Researcher: The target is the RCK C-terminal domain of Haemophilus influenzae TrkA, a Trk system potassium uptake protein.

Target sequence: KNVATLRHGIAEAIEIVAHGNVNTSNIVGRKIGELRLPMGIIIGALLRGNDVIIARRQVIIEEGDHIVIYLSDKKNVPEIEKLFQP

Starting minibinder: DIYEFIEKILRRNPKKADEMIETFIEFFAEYGLGAGGKELLKVFLRVTKNPSIKKRLRKLEEENQ

Structure prediction before any mutation:
């Protein structure tokens, strides 16, 4: 499935699936280090097919990546959803 | 369940799992744990085989009780 599952309320770890392409997405085709993430948010890993990719600054997000994100402040969930959705 | 998903992917790549865990240890030290962080810590303790990382994780767990 391509739809991310999100728990509001006290959820502090989420998974978002990257959709779109370099022309329609805020994140596909961009390096993780180029993203302007709010404070208290960390991308830990990407699942790409069967590969686990550590979220280093030079890693480029591709369509279909499952991105594991941890948030220290759940109030930032809407901002992250906007950034990661086409 | 996202924590079961995270555990599954970490177990597939144990060496890469430790790299991810180290990054999260730095994050937890700066921002603290929450309910989600405590659940992640449990997952990390279950999957890592590195004694140094395990010790760091247990220290974080104790300090955030």
């Amino acid at each position: 499935k391509n739809v991310a599952t999100l728990r509001h309320g006290i959820a502090e770890a989420i998974e978002i699936v990257a959709h779109g392409n370099v022309n329609t997405s805020n994140i596909v085709g961009r390096k993780i280090g180029e993203l302007r993430l709010p404070m208290g948010i960390i991308i830990g890993a990407l699942l790409r097919g069967n590969d686990v990719i550590i979220a280093r600054r030079q890693v480029i997000i591709e369509e279909g990546d499952h991105i594991v994100i941890y948030l220290s402040d759940k109030k930032n969930v809407p901002e992250i959803e906007k950034l990661f959705q086409p | 369940d996202i924590y079961e998903f995270i555990e599954k992917i970490l177990r597939r790549n144990p060496k890469k799992a430790d790299e991810m865990i180290e990054t999260f240890i730095e994050f937890f030290a700066e921002y603290g744990l929450g309910a989600g962080g405590k659940e992640l810590l449990k997952v990390f303790l279950r999957v890592t085989k590195n004694p140094s990382i395990k010790k760091r994780l247990r220290k974080l767990e104790e300090e955030n009780q």

Modeller: Every structure and binding outcome here is predicted, and none is measured.

Researcher: I need a binder at least as good as the starting design. Does the F5R, E22G, G32P mutant clear that bar?

Modeller: Yes, it is predicted to be slightly better and becomes the template for further replacements. On helix 1, F5 lies against target E15 and L47, whereas R5 forms a salt bridge with E15. Binder positions 22 (helix 2) and 32 (a loop) make no steady contact before or after. Charge pairing may help, but its contribution isn't isolated.

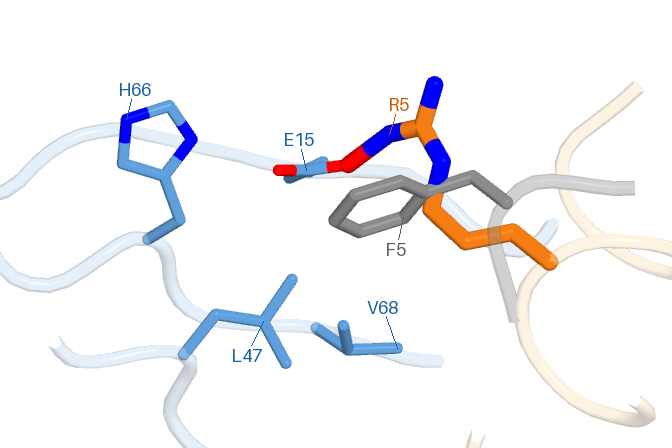
F5R is shown with target E15, L47, H66 and V68, with the old side chain gray, the new one orange and target residues blue. Throughout, dashed lines are the polar contacts of just the one model drawn; the description keeps to bonds found in a majority of the models.

Researcher: Suppose R5H, M20Y and A35Q were present. Would this be a poorer binder?

Modeller: No, it is predicted to be about as good, so the template stays. H5 gives up the salt bridge. On helix 2, M20 touches target G44 and I54, while Y20 meets G44, A45, V52 and V68 in a shifted pose. On helix 3, Q35 trades target H8 for a glancing contact with E12. Gains and losses may cancel.

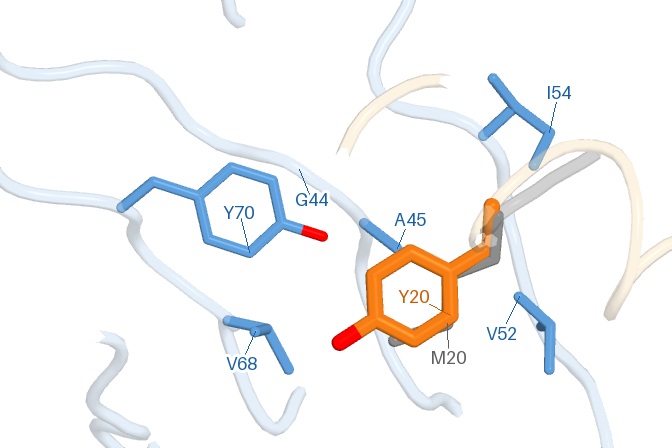
M20Y is shown with target G44, A45, V52, I54, V68 and Y70, the old binder overlaid on the new pose.

Researcher: Should M20F alone be considered a gain-of-binding replacement?

Modeller: No, predicted binding is neutral, and M20 stays. The ring keeps target G44 and I54 and adds A45, but binder F24 loses target I42 and G44. The neighbouring rings may compete for space.

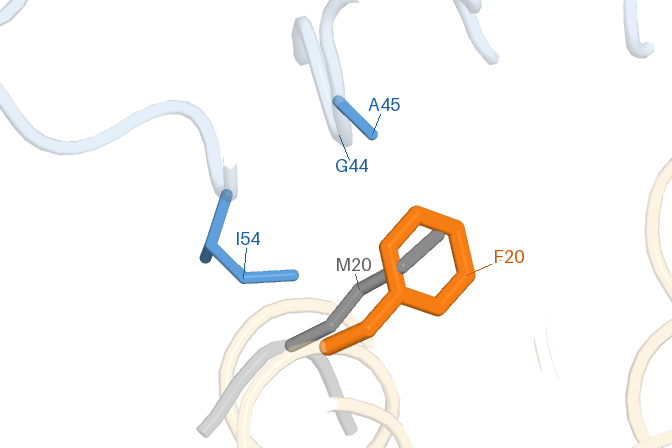
M20F is shown with target G44, A45 and I54.

Researcher: Does a mutant with F24W, A35Q and G37F at least match the template?

Modeller: No, it is predicted to fall short and is set aside. In the template, F24 rests on target I42, G44 and Y70, A35 touches target H8, and the backbone of G37 in helix 3 hydrogen-bonds to target Y70. The mutant has no reliable pose. Crowding by the larger rings is plausible, but no single replacement can be blamed.

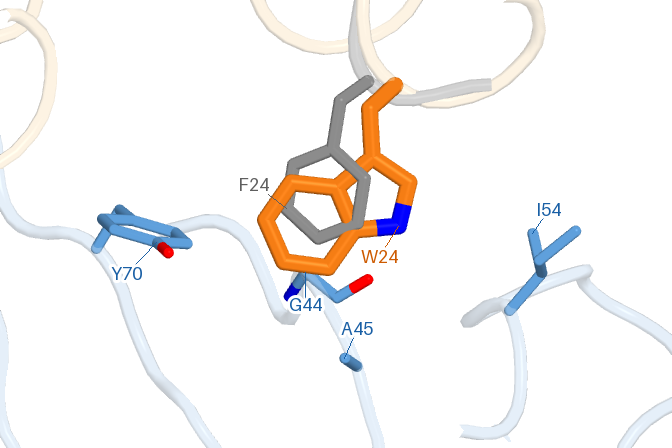
F24W is shown with target G44, A45, I54 and Y70, the old binder overlaid on the new pose.

Researcher: Would Y3F with R5G make a poorer binder?

Modeller: No, modelled binding is about the same, and the template stands. On helix 1, F3 touches target A13 as Y3 does. G5 loses the salt bridge to target E15, which suggests that this bridge is dispensable.

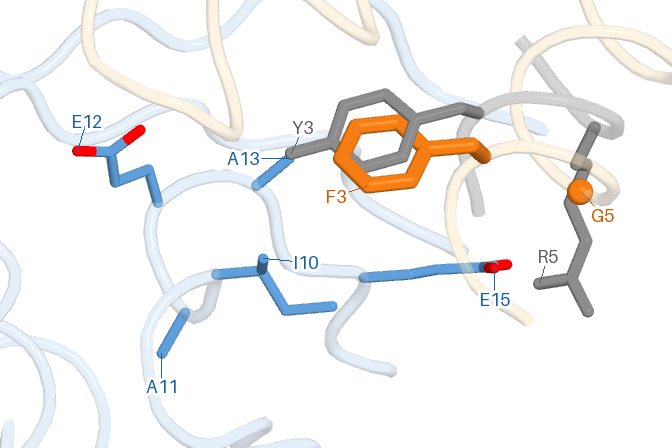
Y3F and R5G are shown with target I10, A11, E12, A13 and E15.

Researcher: Does I6W count as a gain in binding?

Modeller: Yes, it gains predicted binding and becomes the template. I6, on helix 1, touches target V68. Tryptophan keeps that contact, reaches target A13 and hydrogen-bonds to E15. Its broad ring and NH donor probably suit a nonpolar strand surface bordered by an acid.

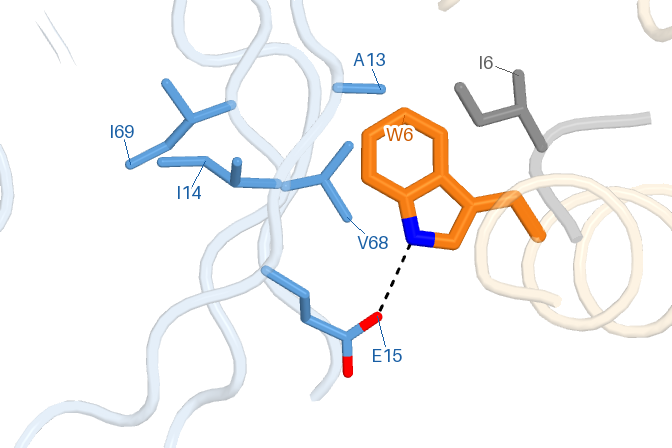
I6W is shown with target A13, I14, E15, V68 and I69.

Researcher: Is the M20N mutant at least as good as this template?

Modeller: No, it is predicted to be far worse, so M20 stays. Methionine lies over target G44, while the mutant cannot be placed with confidence. A glycine leaves room above its strand, which short, polar asparagine probably fills poorly.

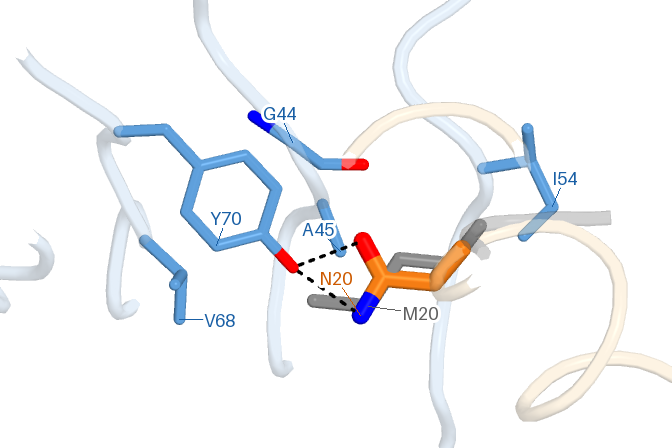
M20N is shown with target G44, A45, I54, V68 and Y70.

Researcher: Suppose R5K were present. Would binding suffer?

Modeller: No, it is expected to be about as good, and R5 remains. Lysine keeps the salt bridge with target E15 but lacks arginine's hydrogen bond to target H66, which seems to matter little.

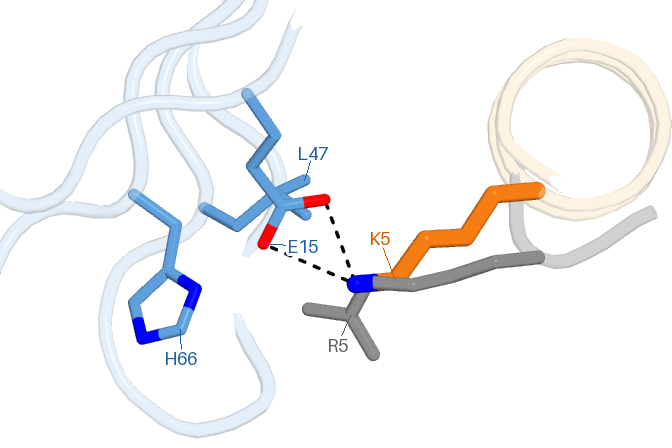
R5K is shown with target E15, L47 and H66.

Researcher: Should G37A with E62A be considered a gain-of-binding mutant?

Modeller: Yes, the predicted gain is large, and both enter the template. The backbone hydrogen bond from binder position 37 moves from target Y70 to E12, and alanine also nestles against E12. The pose shifts, bringing binder W6, I9 and L10 against target L47, N50 and V52, respectively. Position 62, on helix 4, has no steady contact either way, so the added methyl at 37 is the likelier cause, though it isn't tested alone.

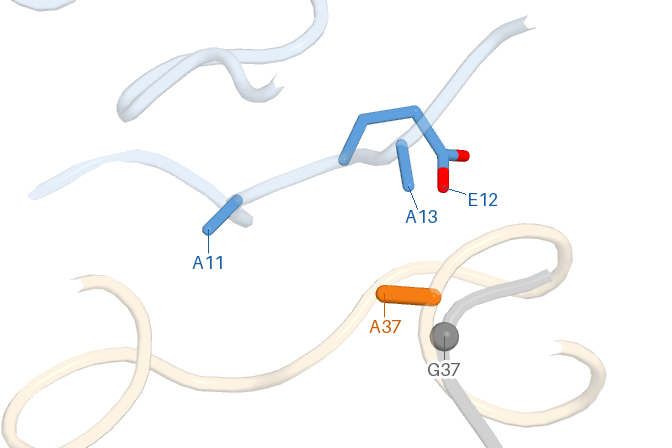
G37A is shown with target A11, E12 and A13, the old binder overlaid on the new pose.

Researcher: Does L45I clear the bar this template sets?

Modeller: Yes, it matches it in the predictions, but isn't carried forward. Neither side chain at this helix 3 position steadily touches the target, which fits a neutral swap.

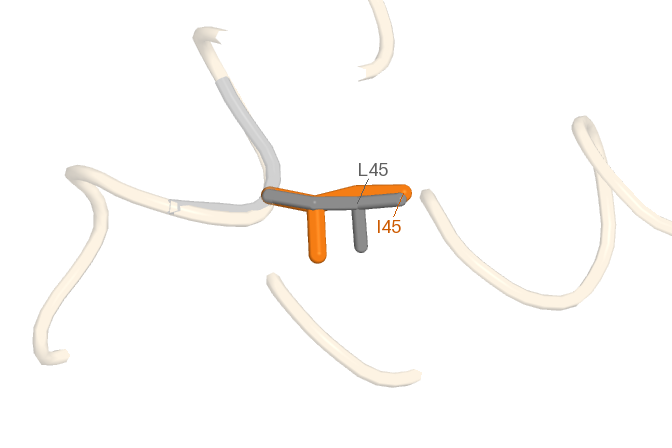
L45I is shown, with no target residue close enough to draw.

Researcher: Would K16V make the binder poorer?

Modeller: No, computed binding is about the same, and K16 stays. On helix 2, valine loses lysine's hydrogen bond to the backbone of target V52 but still touches V52 and I54. Nonpolar contact may be enough here.

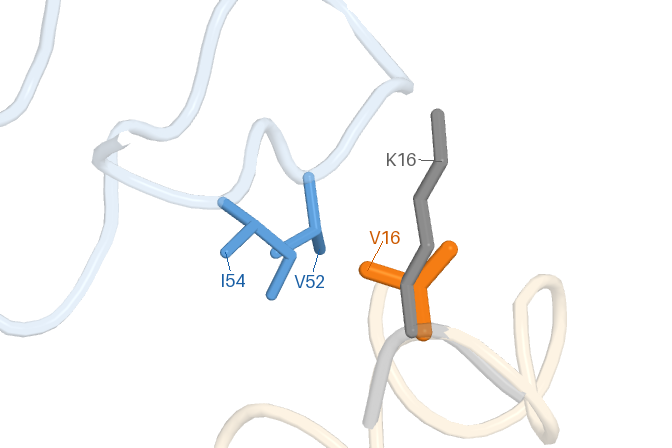
K16V is shown with target V52 and I54.

Researcher: Is A37L a gain-of-binding replacement?

Modeller: No, it brings a large predicted loss, so A37 stays. Leucine spreads across target A11, E12 and A13 but loses the backbone hydrogen bond to E12. Binder F28 and Y31 also lose target E12 and A11, respectively. The extra bulk probably holds the binder away from this strand edge.

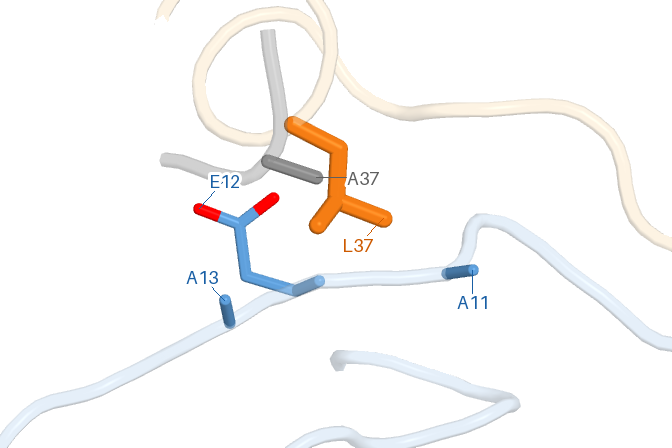
A37L is shown with target A11, E12 and A13.

Researcher: I need something no worse than the template. Does I2K qualify?

Modeller: Yes, it is predicted to surpass it and becomes the template. In the binder's N-terminal loop, both isoleucine and lysine only graze target E15. Nearby, binder R5 gains target L47 and a hydrogen bond to the G49 backbone, and binder W6 gains target L46. Positive charge near an acid may help, but lysine's own contacts don't explain the result.

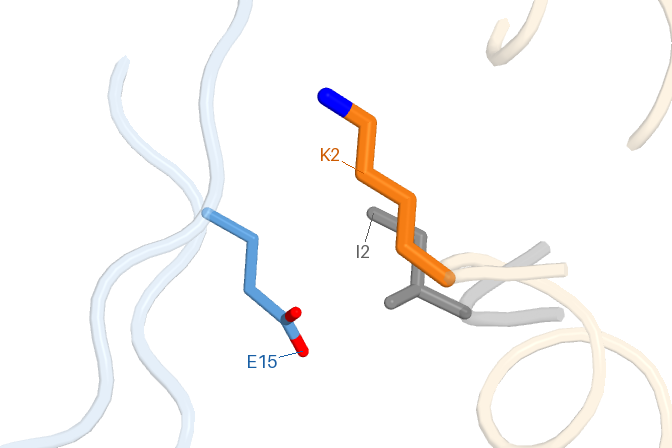
I2K is shown with target E15.

Researcher: Suppose Y31Q were present. Would binding weaken?

Modeller: No, it is modelled as about equal, and Y31 remains. This loop tyrosine touches target A11 and S72, while glutamine keeps only A11. The ring appears optional.

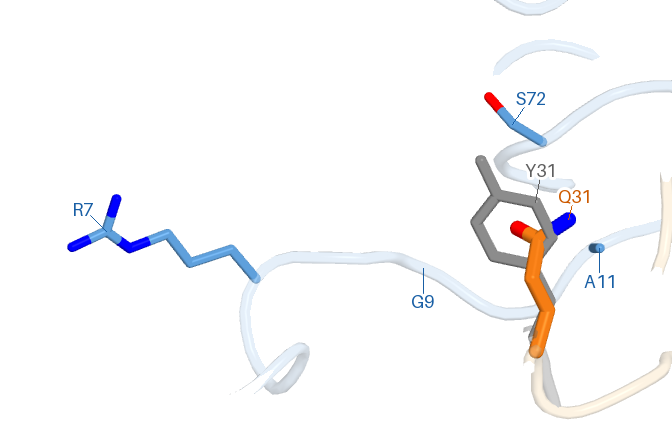
Y31Q is shown with target R7, G9, A11 and S72.

Researcher: On the current template, does M20F gain binding?

Modeller: No, the prediction is again neutral, and the template is unchanged. M20 now sits against target A45 and V68. Phenylalanine keeps both and adds G44, so the site seems to accept a ring without rewarding it.

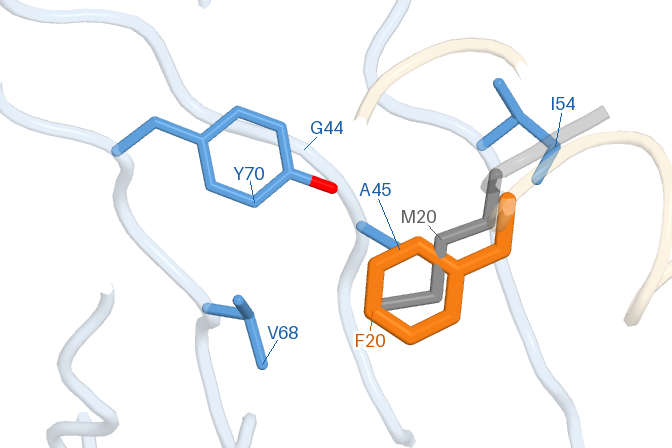
M20F is shown with target G44, A45, I54, V68 and Y70.

Researcher: Does M20R at least equal the template?

Modeller: No, it is predicted to fall far short and is dropped. Arginine hydrogen-bonds to the backbone of target G44 and touches A45 and V52, but leaves V68. Binder E19 also loses target I54 and its salt bridge with R56. Placing a charge on this nonpolar patch probably costs more than the hydrogen bond repays.

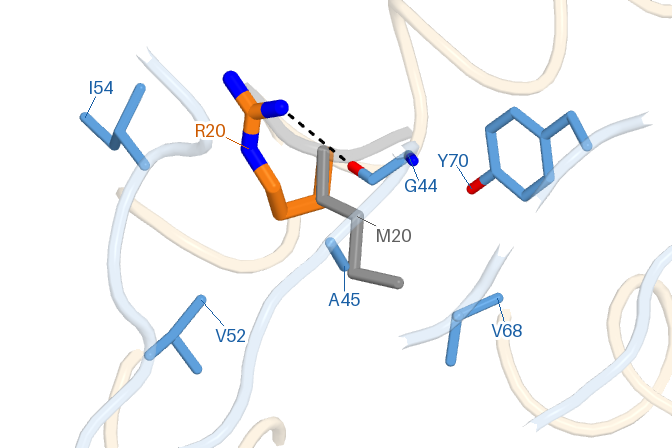
M20R is shown with target G44, A45, V52, I54, V68 and Y70.

Researcher: Would D1S with G36S give a poorer binder?

Modeller: No, predicted binding is about as good, and neither is adopted. The binder's first residue has no steady contact in either form. On helix 3, S36 keeps glycine's backbone hydrogen bond to target E12 and adds a bond to the backbone of A13, without evident benefit.

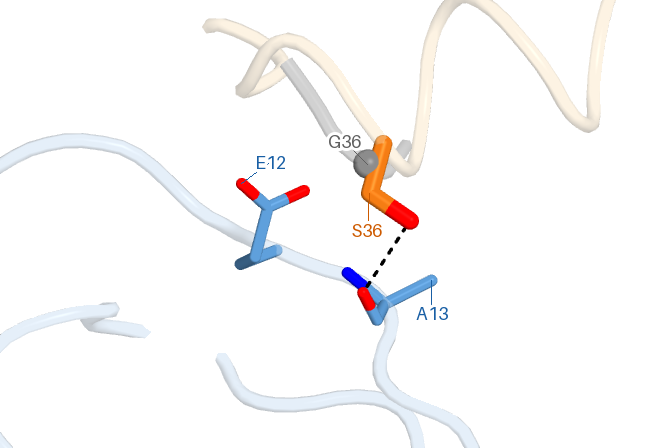
G36S is shown with target E12 and A13.

Researcher: Which design is best overall?

Modeller: The template carrying I2K, F5R, I6W, E22G, G32P, G37A and E62A. It is predicted to bind far better than the start, with a confidently modelled interface.

Final sequence: DKYERWEKILRRNPKKADEMIGTFIEFFAEYPLGAGAKELLKVFLRVTKNPSIKKRLRKLEAENQ

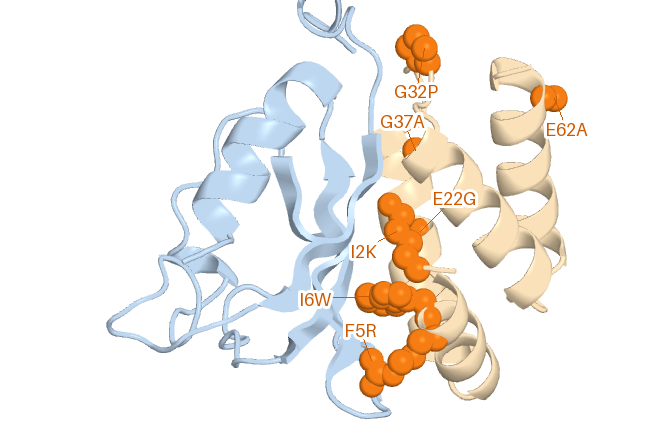
The final complex shows the target in pale blue and the binder in pale orange, with side chains that differ from the start as orange spheres.

Researcher: What does this target want from a binder?

Modeller: The predictions favor nonpolar coverage of its strands. Tryptophan at binder position 6 covers target A45, L46, L47, H66 and V68 while hydrogen-bonding to E15. Binder position 20 suits methionine or an aromatic ring. Binder F24, F27 and F28 gather around target Y70, though none is tested alone. Binder I9, L10, K16 and E19 cover the stretch from target L47 to I54, with E19 also pairing with target R56.

They also favor a close backbone approach to the target's strand edge. Binder P32 and G34 hydrogen-bond to target A11, and binder G36 and A37 to target E12. Position 37 appears to need a small side chain, with alanine in the best design. Lysine is favored over isoleucine at binder position 2, for uncertain reasons, while positions 5, 16 and 31 tolerate the alternatives tried. The predictions argue against bulk at 37 and against asparagine or arginine at 20, even where a replacement adds contacts.